# Side-chain replacements in a nanobody against YjcQ

The surface this nanobody covers on YjcQ, a Lysinibacillus protein, is mostly helical and mixes acidic side chains, histidines and hydrophobic patches. All structures and binding outcomes here are predictions, with no measured affinities behind them.

Target, possibly one domain of the protein: MNKETIEKRKDLRMHLLIHLYEHYFKNKDKARYLRMKTEDIIADSETELAYKYLVDKGFVKNQSTSSITTLIITVDGIDFLESHILN

Starting nanobody: QVQLAETGGGLVQPGGARTLSCAASESISDLLAMGWYRQAPGKPRELVAEILSTGFQMYGDSLKGRFTISRDNAANTVNLQMNNLAPEDTALYYCNAVKGRGGRLPFYWGQGTQVTVSS

Structure prediction before any mutation:
């Protein structure tokens, strides 16, 4: 495991979290959950691991069936982004 | 820094199709993400589509199926295929790129290309 791989994983996590942040604040008339096909997430192991990391960290909540995964940023995820990333 | 150049805009009839292309000054394989946003007059900018370095794709609400993003590594472009265009799709379309920097995610923008769907 080299530093480049570690940095790529960190960047991926933060980019996915930022996407959920933007979705959360732009969907005032719809559910704030992001809905995706579960197969799209699990098709790529790095993407799947990045979401699992964010859920385990408490920054994202998810619900998954065999076909649909829903994702939402938590208050802790919002606070983290606004304090450390989005300044 | 990353320079982005959009092509493919113009006037389209309702129900028509159009492909937008975005060329990057760096190899697109070195970028975390590339994609497209749009802004219509009087509306906030919104995500259209984005493709990550992993191949993972994200789309704006209700655009998946009509709009498809893809990478062309040989041409070093990211392309947006837009089908069944309607007047509501009229907007300035911006190419966007994200370059990771160890927890910092600088965003780069093109100047935009206008797509106008005549009614």
């Amino acid at each position: 495991m080299n530093k480049e791989t570690i940095e790529k994983r960190k960047d991926l996590r933060m980019h996915l979290l930022i996407h959920l942040y933007e979705h959360y604040f732009k969907n005032k008339d719809k559910a704030r959950y992001l809905r995706m096909k579960t197969e799209d997430i699990i098709a790529d192991s790095e993407t799947e691991l990045a979401y699992k990391y964010l859920v385990d960290k408490g920054f994202v909540k998810n619900q998954s069936t065999s076909s649909i995964t829903t994702l939402i940023i938590t208050v802790d995820g919002i606070d983290f982004l606004e304090s450390h990333i989005l300044n | 820094q990353v320079q982005l150049a959009e092509t493919g805009g113009g006037l389209v009839q309702p129900g028509g199709a159009r492909t937008l292309s975005c060329a990057a000054s760096e190899s697109i394989s070195d970028l975390l993400a590339m994609g497209w946003y749009r802004q219509a007059p009087g509306k906030p900018r919104e995500l259209v589509a984005e493709i990550l370095s992993t191949g993972f794709q994200m789309y704006g609400d209700s655009l998946k199926g009509r709009f498809t993003i893809s990478r062309d590594n040989a041409a070093n472009t990211v392309n947006l295929q837009m089908n069944n265009l309607a007047p509501e799709d009229t907007a300035l379309y911006y190419c966007n790129a994200v370059k990771g920097r160890g927890g910092r995610l600088p965003f780069y923008w093109g100047q935009g290309t206008q797509v106008t769907v005549s009614s």

Numbering is sequential along each chain, not an antibody scheme. Initially, the binder's CDR1 lies against target D11 and H15, CDR2 reaches from H15 to M36, D40 and T47, and CDR3 hydrogen-bonds to D11 through its backbone. Each mutant is compared with the working design, the strongest predicted binder up to that point.

## F56H and G100D

With F56H and G100D, the binder is predicted to grip the target far worse. Binder F56 rests against target M36, D40, I41, T47 and Y51, while G100 grazes D11. The mutant has no reliable pose. Histidine offers less hydrophobic surface, and aspartate brings negative charge near D11, so either could be responsible. Neither is kept.

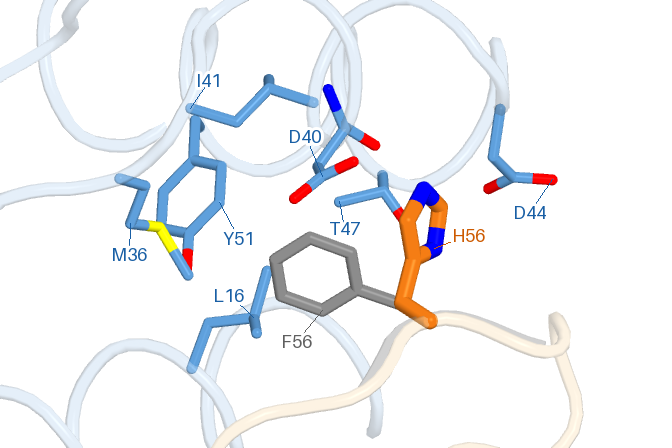
F56H laid onto the earlier pose, with the old side chain gray, the new one orange and target residues, including M36, D40 and Y51, blue. Each close-up shows one of several predicted models, with close polar atoms joined by dashes; the text follows the consensus of the predictions, so the two can differ.

## M58F and R101S

Together, M58F and R101S are expected to strengthen the complex greatly. In CDR2, M58 touches only target H19, whereas F58 also reaches L16 and M36, suggesting that the ring fills a hydrophobic patch. In CDR3, S101 preserves arginine's backbone hydrogen bond to target D11. Binder F56 loses contact with Y51. The credit cannot be divided here, and both replacements enter the working design.

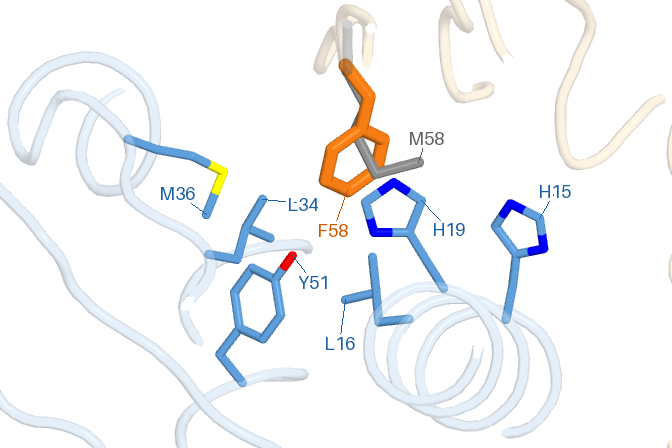
M58F beside target L16, H19 and M36.

## F56L

The F56L mutant looks like an improvement in predicted binding. Leucine keeps target M36 and D40 but gives up I41, D44 and T47. Binder T54 loses a hydrogen bond to D44, and framework K64 its salt bridge with D40. In exchange, binder L52 meets H15 and T54 meets L12. The smaller side chain may let CDR2 settle against that helix. F56L is carried forward.

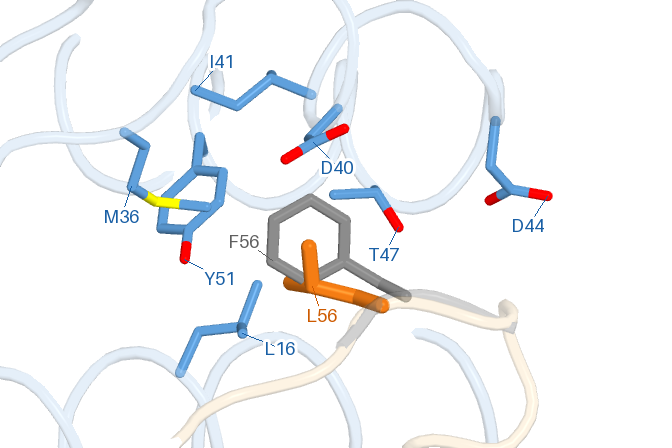
F56L near target M36, D40, I41 and T47.

## L32F and S101E

The L32F and S101E mutant is classed as strongly affinity-reducing in the prediction. Binder L32 fits against target D11, L12 and H15, and the S101 backbone bonds to D11. No dependable pose emerges for the mutant. The ring may crowd the helix, or glutamate may repel D11. Both are dropped.

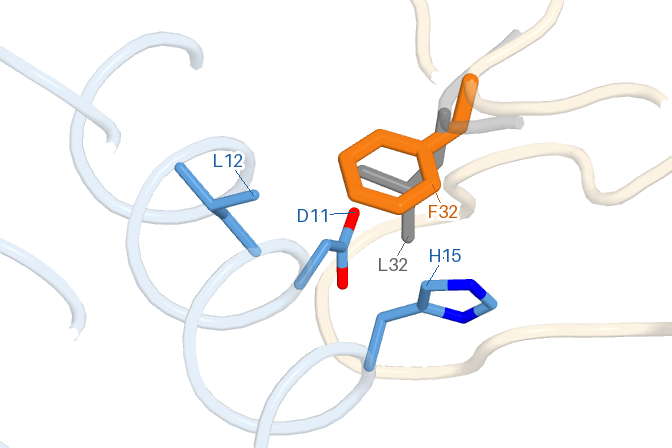
L32F beside target D11, L12 and H15.

## T54Y and G100H

With T54Y and G100H, the modelled grip is about the same. Tyrosine keeps threonine's contacts with target L12 and D44 and adds E46, but loses the hydrogen bond to T47. Binder H100 touches K8 and hydrogen-bonds to D11, which glycine only skims, and binder L56 gains Y51. Gains and losses may cancel. The working design is unchanged.

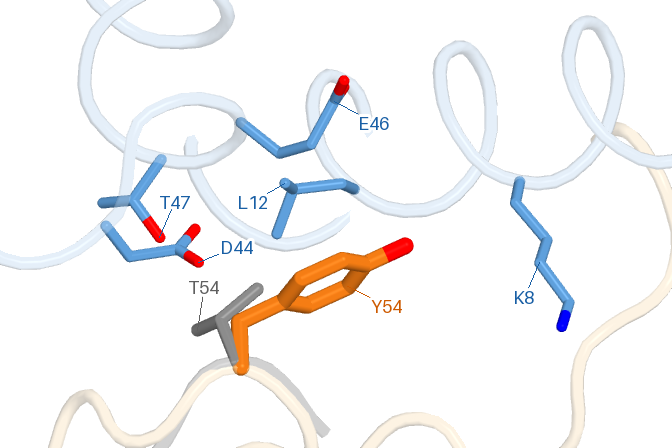
T54Y among target L12, D44, E46 and T47.

## L32R and G100R

The pair L32R and G100R is expected to weaken the complex severely. Binder L32 and G100 both border target D11, so positive charge might seem suitable, yet the mutant cannot be placed with confidence. Arginine may be a poor substitute for leucine against L12 and H15, and the target helix has its own positive charges, including K8 and K10. Neither replacement is retained.

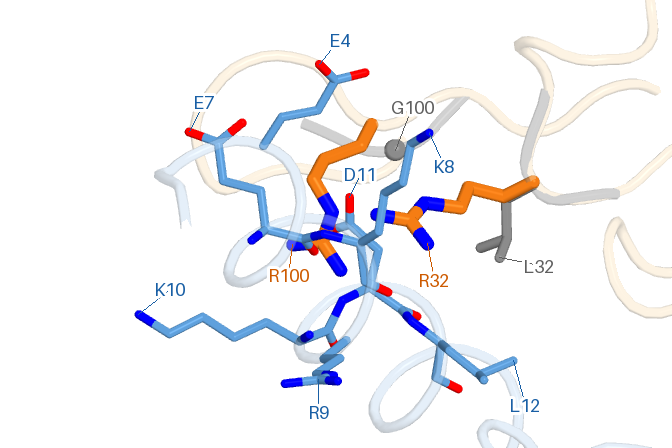
L32R and G100R laid onto the earlier pose, near target K8, K10, D11 and L12.

## E50L and L56K

The E50L and L56K mutant looks like a large step backward in predicted binding. Binder E50 hydrogen-bonds to target H15, and L56 lies against M36 and D40. The mutant's pose is unresolved. Leucine cannot make that hydrogen bond, and lysine, though it could pair with D40, puts a charge beside hydrophobic M36. Either may matter, and both are discarded.

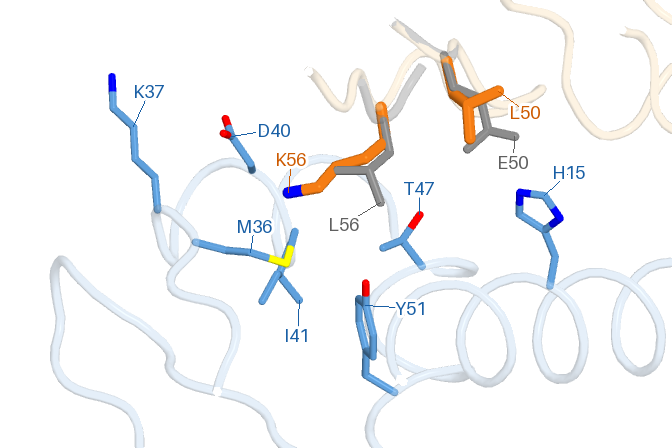
L56K and E50L laid onto the earlier pose, near target H15, M36 and D40.

## R104Q

The R104Q mutant is computed to be affinity-neutral. In CDR3, arginine only brushes target D11 and N87, and glutamine only D11. The charge apparently contributes little from this marginal position. R104 stays.

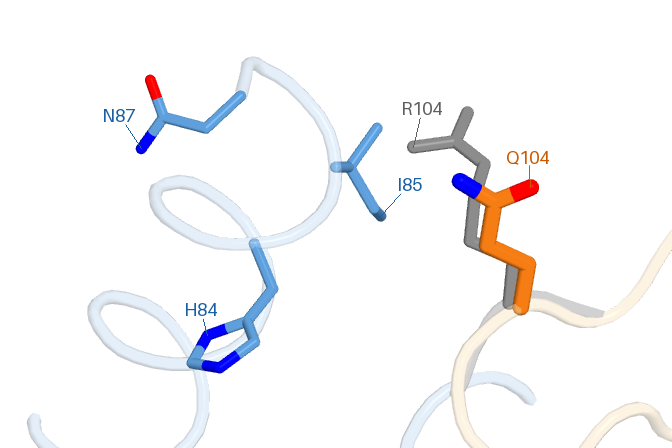
R104Q near target H84, I85 and N87.

## L52S

With L52S, the binder is predicted to hold the target far less well. Binder L52 leans on target H15, whereas serine finds no lasting contact. The pose shifts, and binder T54 parts from L12. Leucine's nonpolar bulk probably helps seat CDR2 on the helix, and it remains.

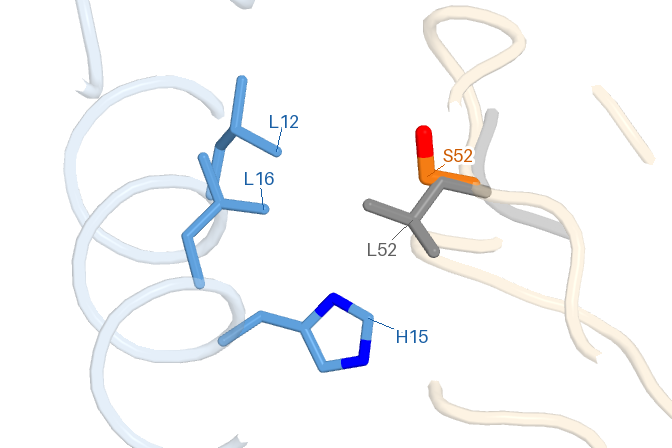
L52S beside target L12, H15 and L16.

## G102M

G102M is expected to leave the complex about as strong as before. The CDR3 glycine's backbone hydrogen bond to target D11 gives way to a methionine contact with E7. This may be an even trade, and the working design keeps glycine.

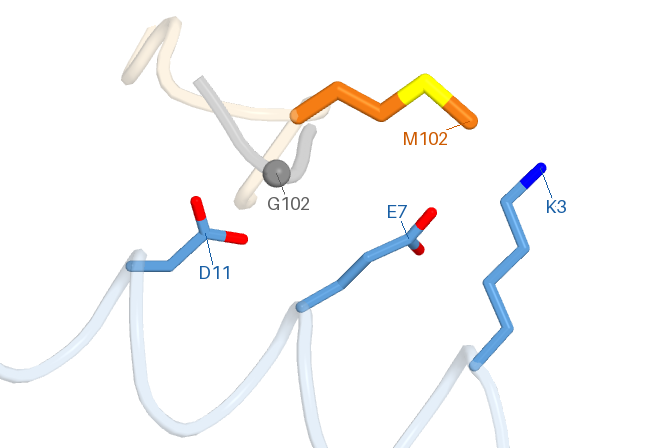
G102M near target E7 and D11.

## L56F and F58M

The L56F and F58M mutant, which restores the starting CDR2, looks like a major setback in modelled binding. Binder F56 regains target I41 and T47, K64 recovers its salt bridge with D40, and E50 adds contact with H15. However, M58 loses L16 and M36, and the binder's L52 and T54 lose H15 and L12, respectively. Hydrophobic contact along that helix seems to outweigh the salt bridge. L56 and F58 stay.

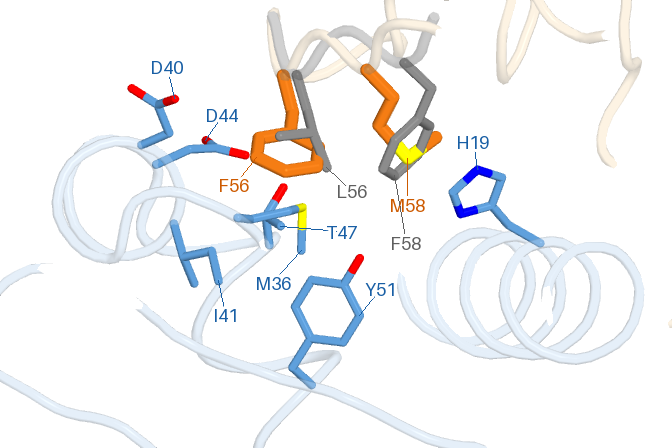
L56F and F58M near target H19, M36, D40 and I41.

## P106S

The prediction classes the P106S mutant as affinity-enhancing. Neither proline nor serine at this CDR3 position makes lasting contact with the target, although binder A33 regains contact with H15. Removing proline's backbone constraint may let the loops adjust, but the contacts alone do not explain the gain. P106S joins the working design.

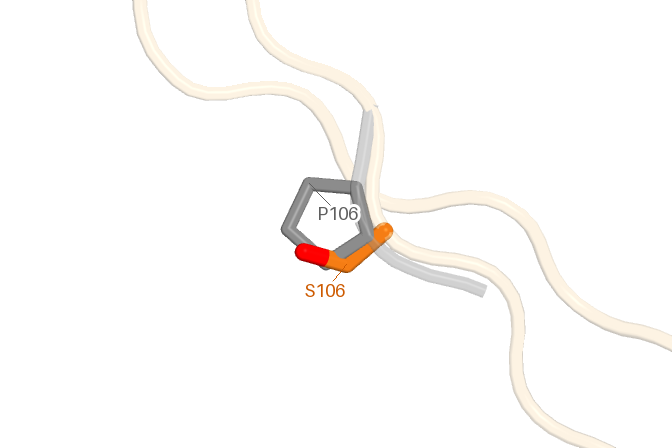
P106S, with no target residue close enough to draw.

## F58D

With F58D, the predicted grip is much weaker. Phenylalanine covers target L16, H19 and M36, whereas aspartate only hydrogen-bonds to H19, as binder E50 now does too. These polar bonds apparently cannot replace hydrophobic coverage, in keeping with the mutants in which methionine reaches only H19. F58 is retained.

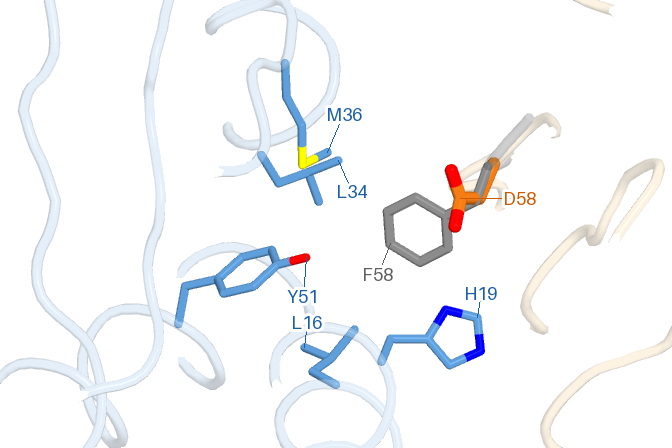
F58D beside target L16, H19 and M36.

## K99R

K99R is expected to make little difference to the strength of the complex. This CDR3 replacement preserves the positive charge, and neither side chain engages the target consistently, which probably explains the result. K99 stays.

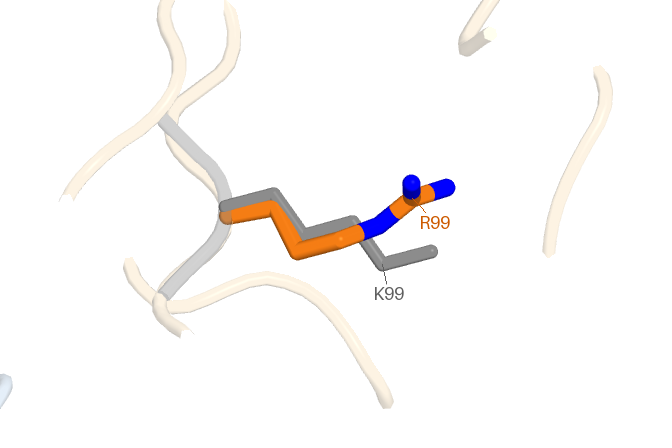
K99R, with no target residue within drawing range.

## G100A

The G100A mutant looks like a large step backward in computed binding. Alanine touches target D11 more firmly than glycine does, but binder S101 and G102 lose their backbone hydrogen bonds to it. The methyl group may disturb the loop's shape. Size alone is not the explanation, since histidine is tolerated here alongside T54Y, perhaps because it forms its own bond to D11. G100 remains.

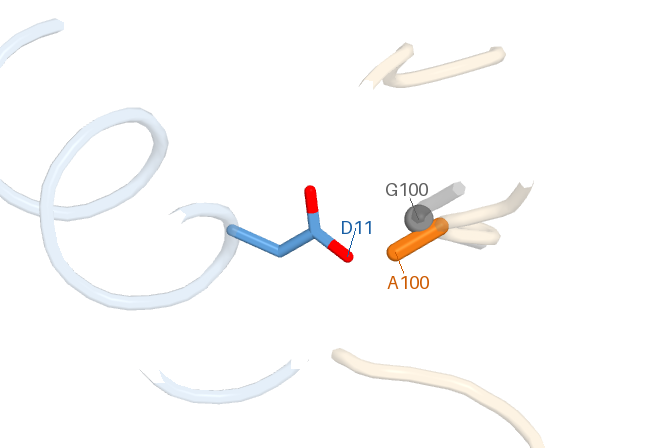
G100A beside target D11.

## L56F and F58M in the S106 background

With S106 present, the L56F and F58M mutant is classed as affinity-reducing, a plain predicted loss rather than a large one. Binder F56 adds target I41, D44 and T47, while T54 bonds to D44 and K64 pairs with D40. Again M58 gives up L16 and M36, L52 leaves H15, and T54 leaves L12. The extra polar bonds do not appear to compensate, and the pair is not adopted.

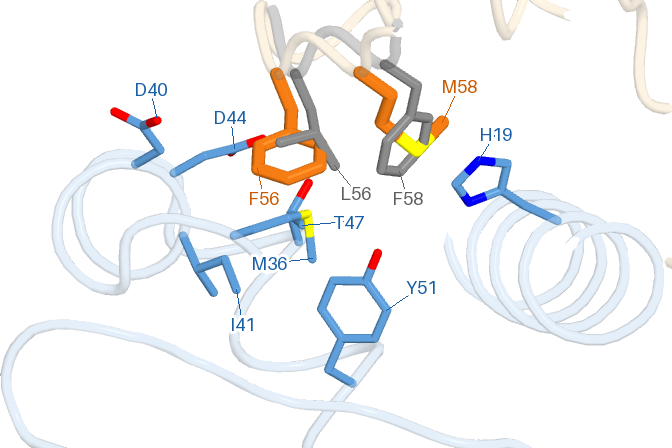
L56F and F58M near target H19, M36, D40 and D44.

## The final design

The best design overall carries F56L, M58F, R101S and P106S. It is predicted to bind far better than the starting nanobody, with a confidently modelled interface.

Final sequence: QVQLAETGGGLVQPGGARTLSCAASESISDLLAMGWYRQAPGKPRELVAEILSTGLQFYGDSLKGRFTISRDNAANTVNLQMNNLAPEDTALYYCNAVKGSGGRLSFYWGQGTQVTVSS

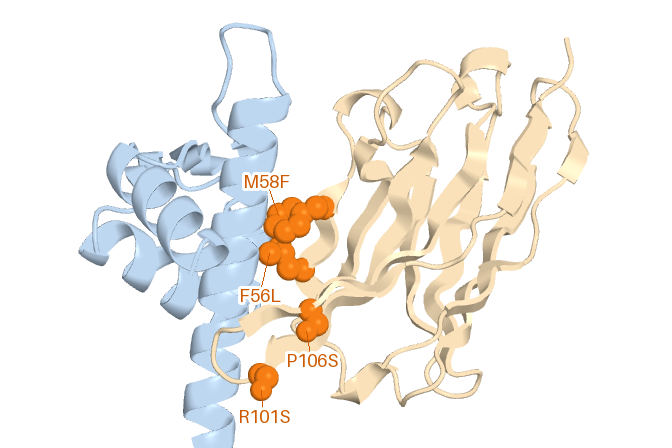
The final complex, with the target pale blue, the binder pale orange and side chains that differ from the start as orange spheres.

## What this target wants

The predictions favor hydrophobic coverage of the target helix bearing L12, H15, L16 and H19. In CDR2, this means phenylalanine at 58 spanning L16, H19 and M36, leucine at 52 against H15, and leucine in preference to phenylalanine at 56. Binder L32, A33, V98 and L105 also surround H15, while E50 and T54 hydrogen-bond to H15 and T47. The case for keeping L32 and E50 rests only on paired replacements.

At target D11, the favored arrangement is a CDR3 whose backbone hydrogen-bonds through positions 101 to 103, with glycine at 100. Serine is preferred to proline at 106, perhaps indirectly, while the contribution of S101 is not isolated. Binder positions 99, 102 and 104 tolerate the replacements tried without predicted gain.

The predictions argue against serine at 52, aspartate at 58 and alanine at 100 and, less certainly, against new charges at 32, 56, 100 or 101. They also disfavor trading hydrophobic contact along the helix for extra polar bonds to H19, D40 or D44.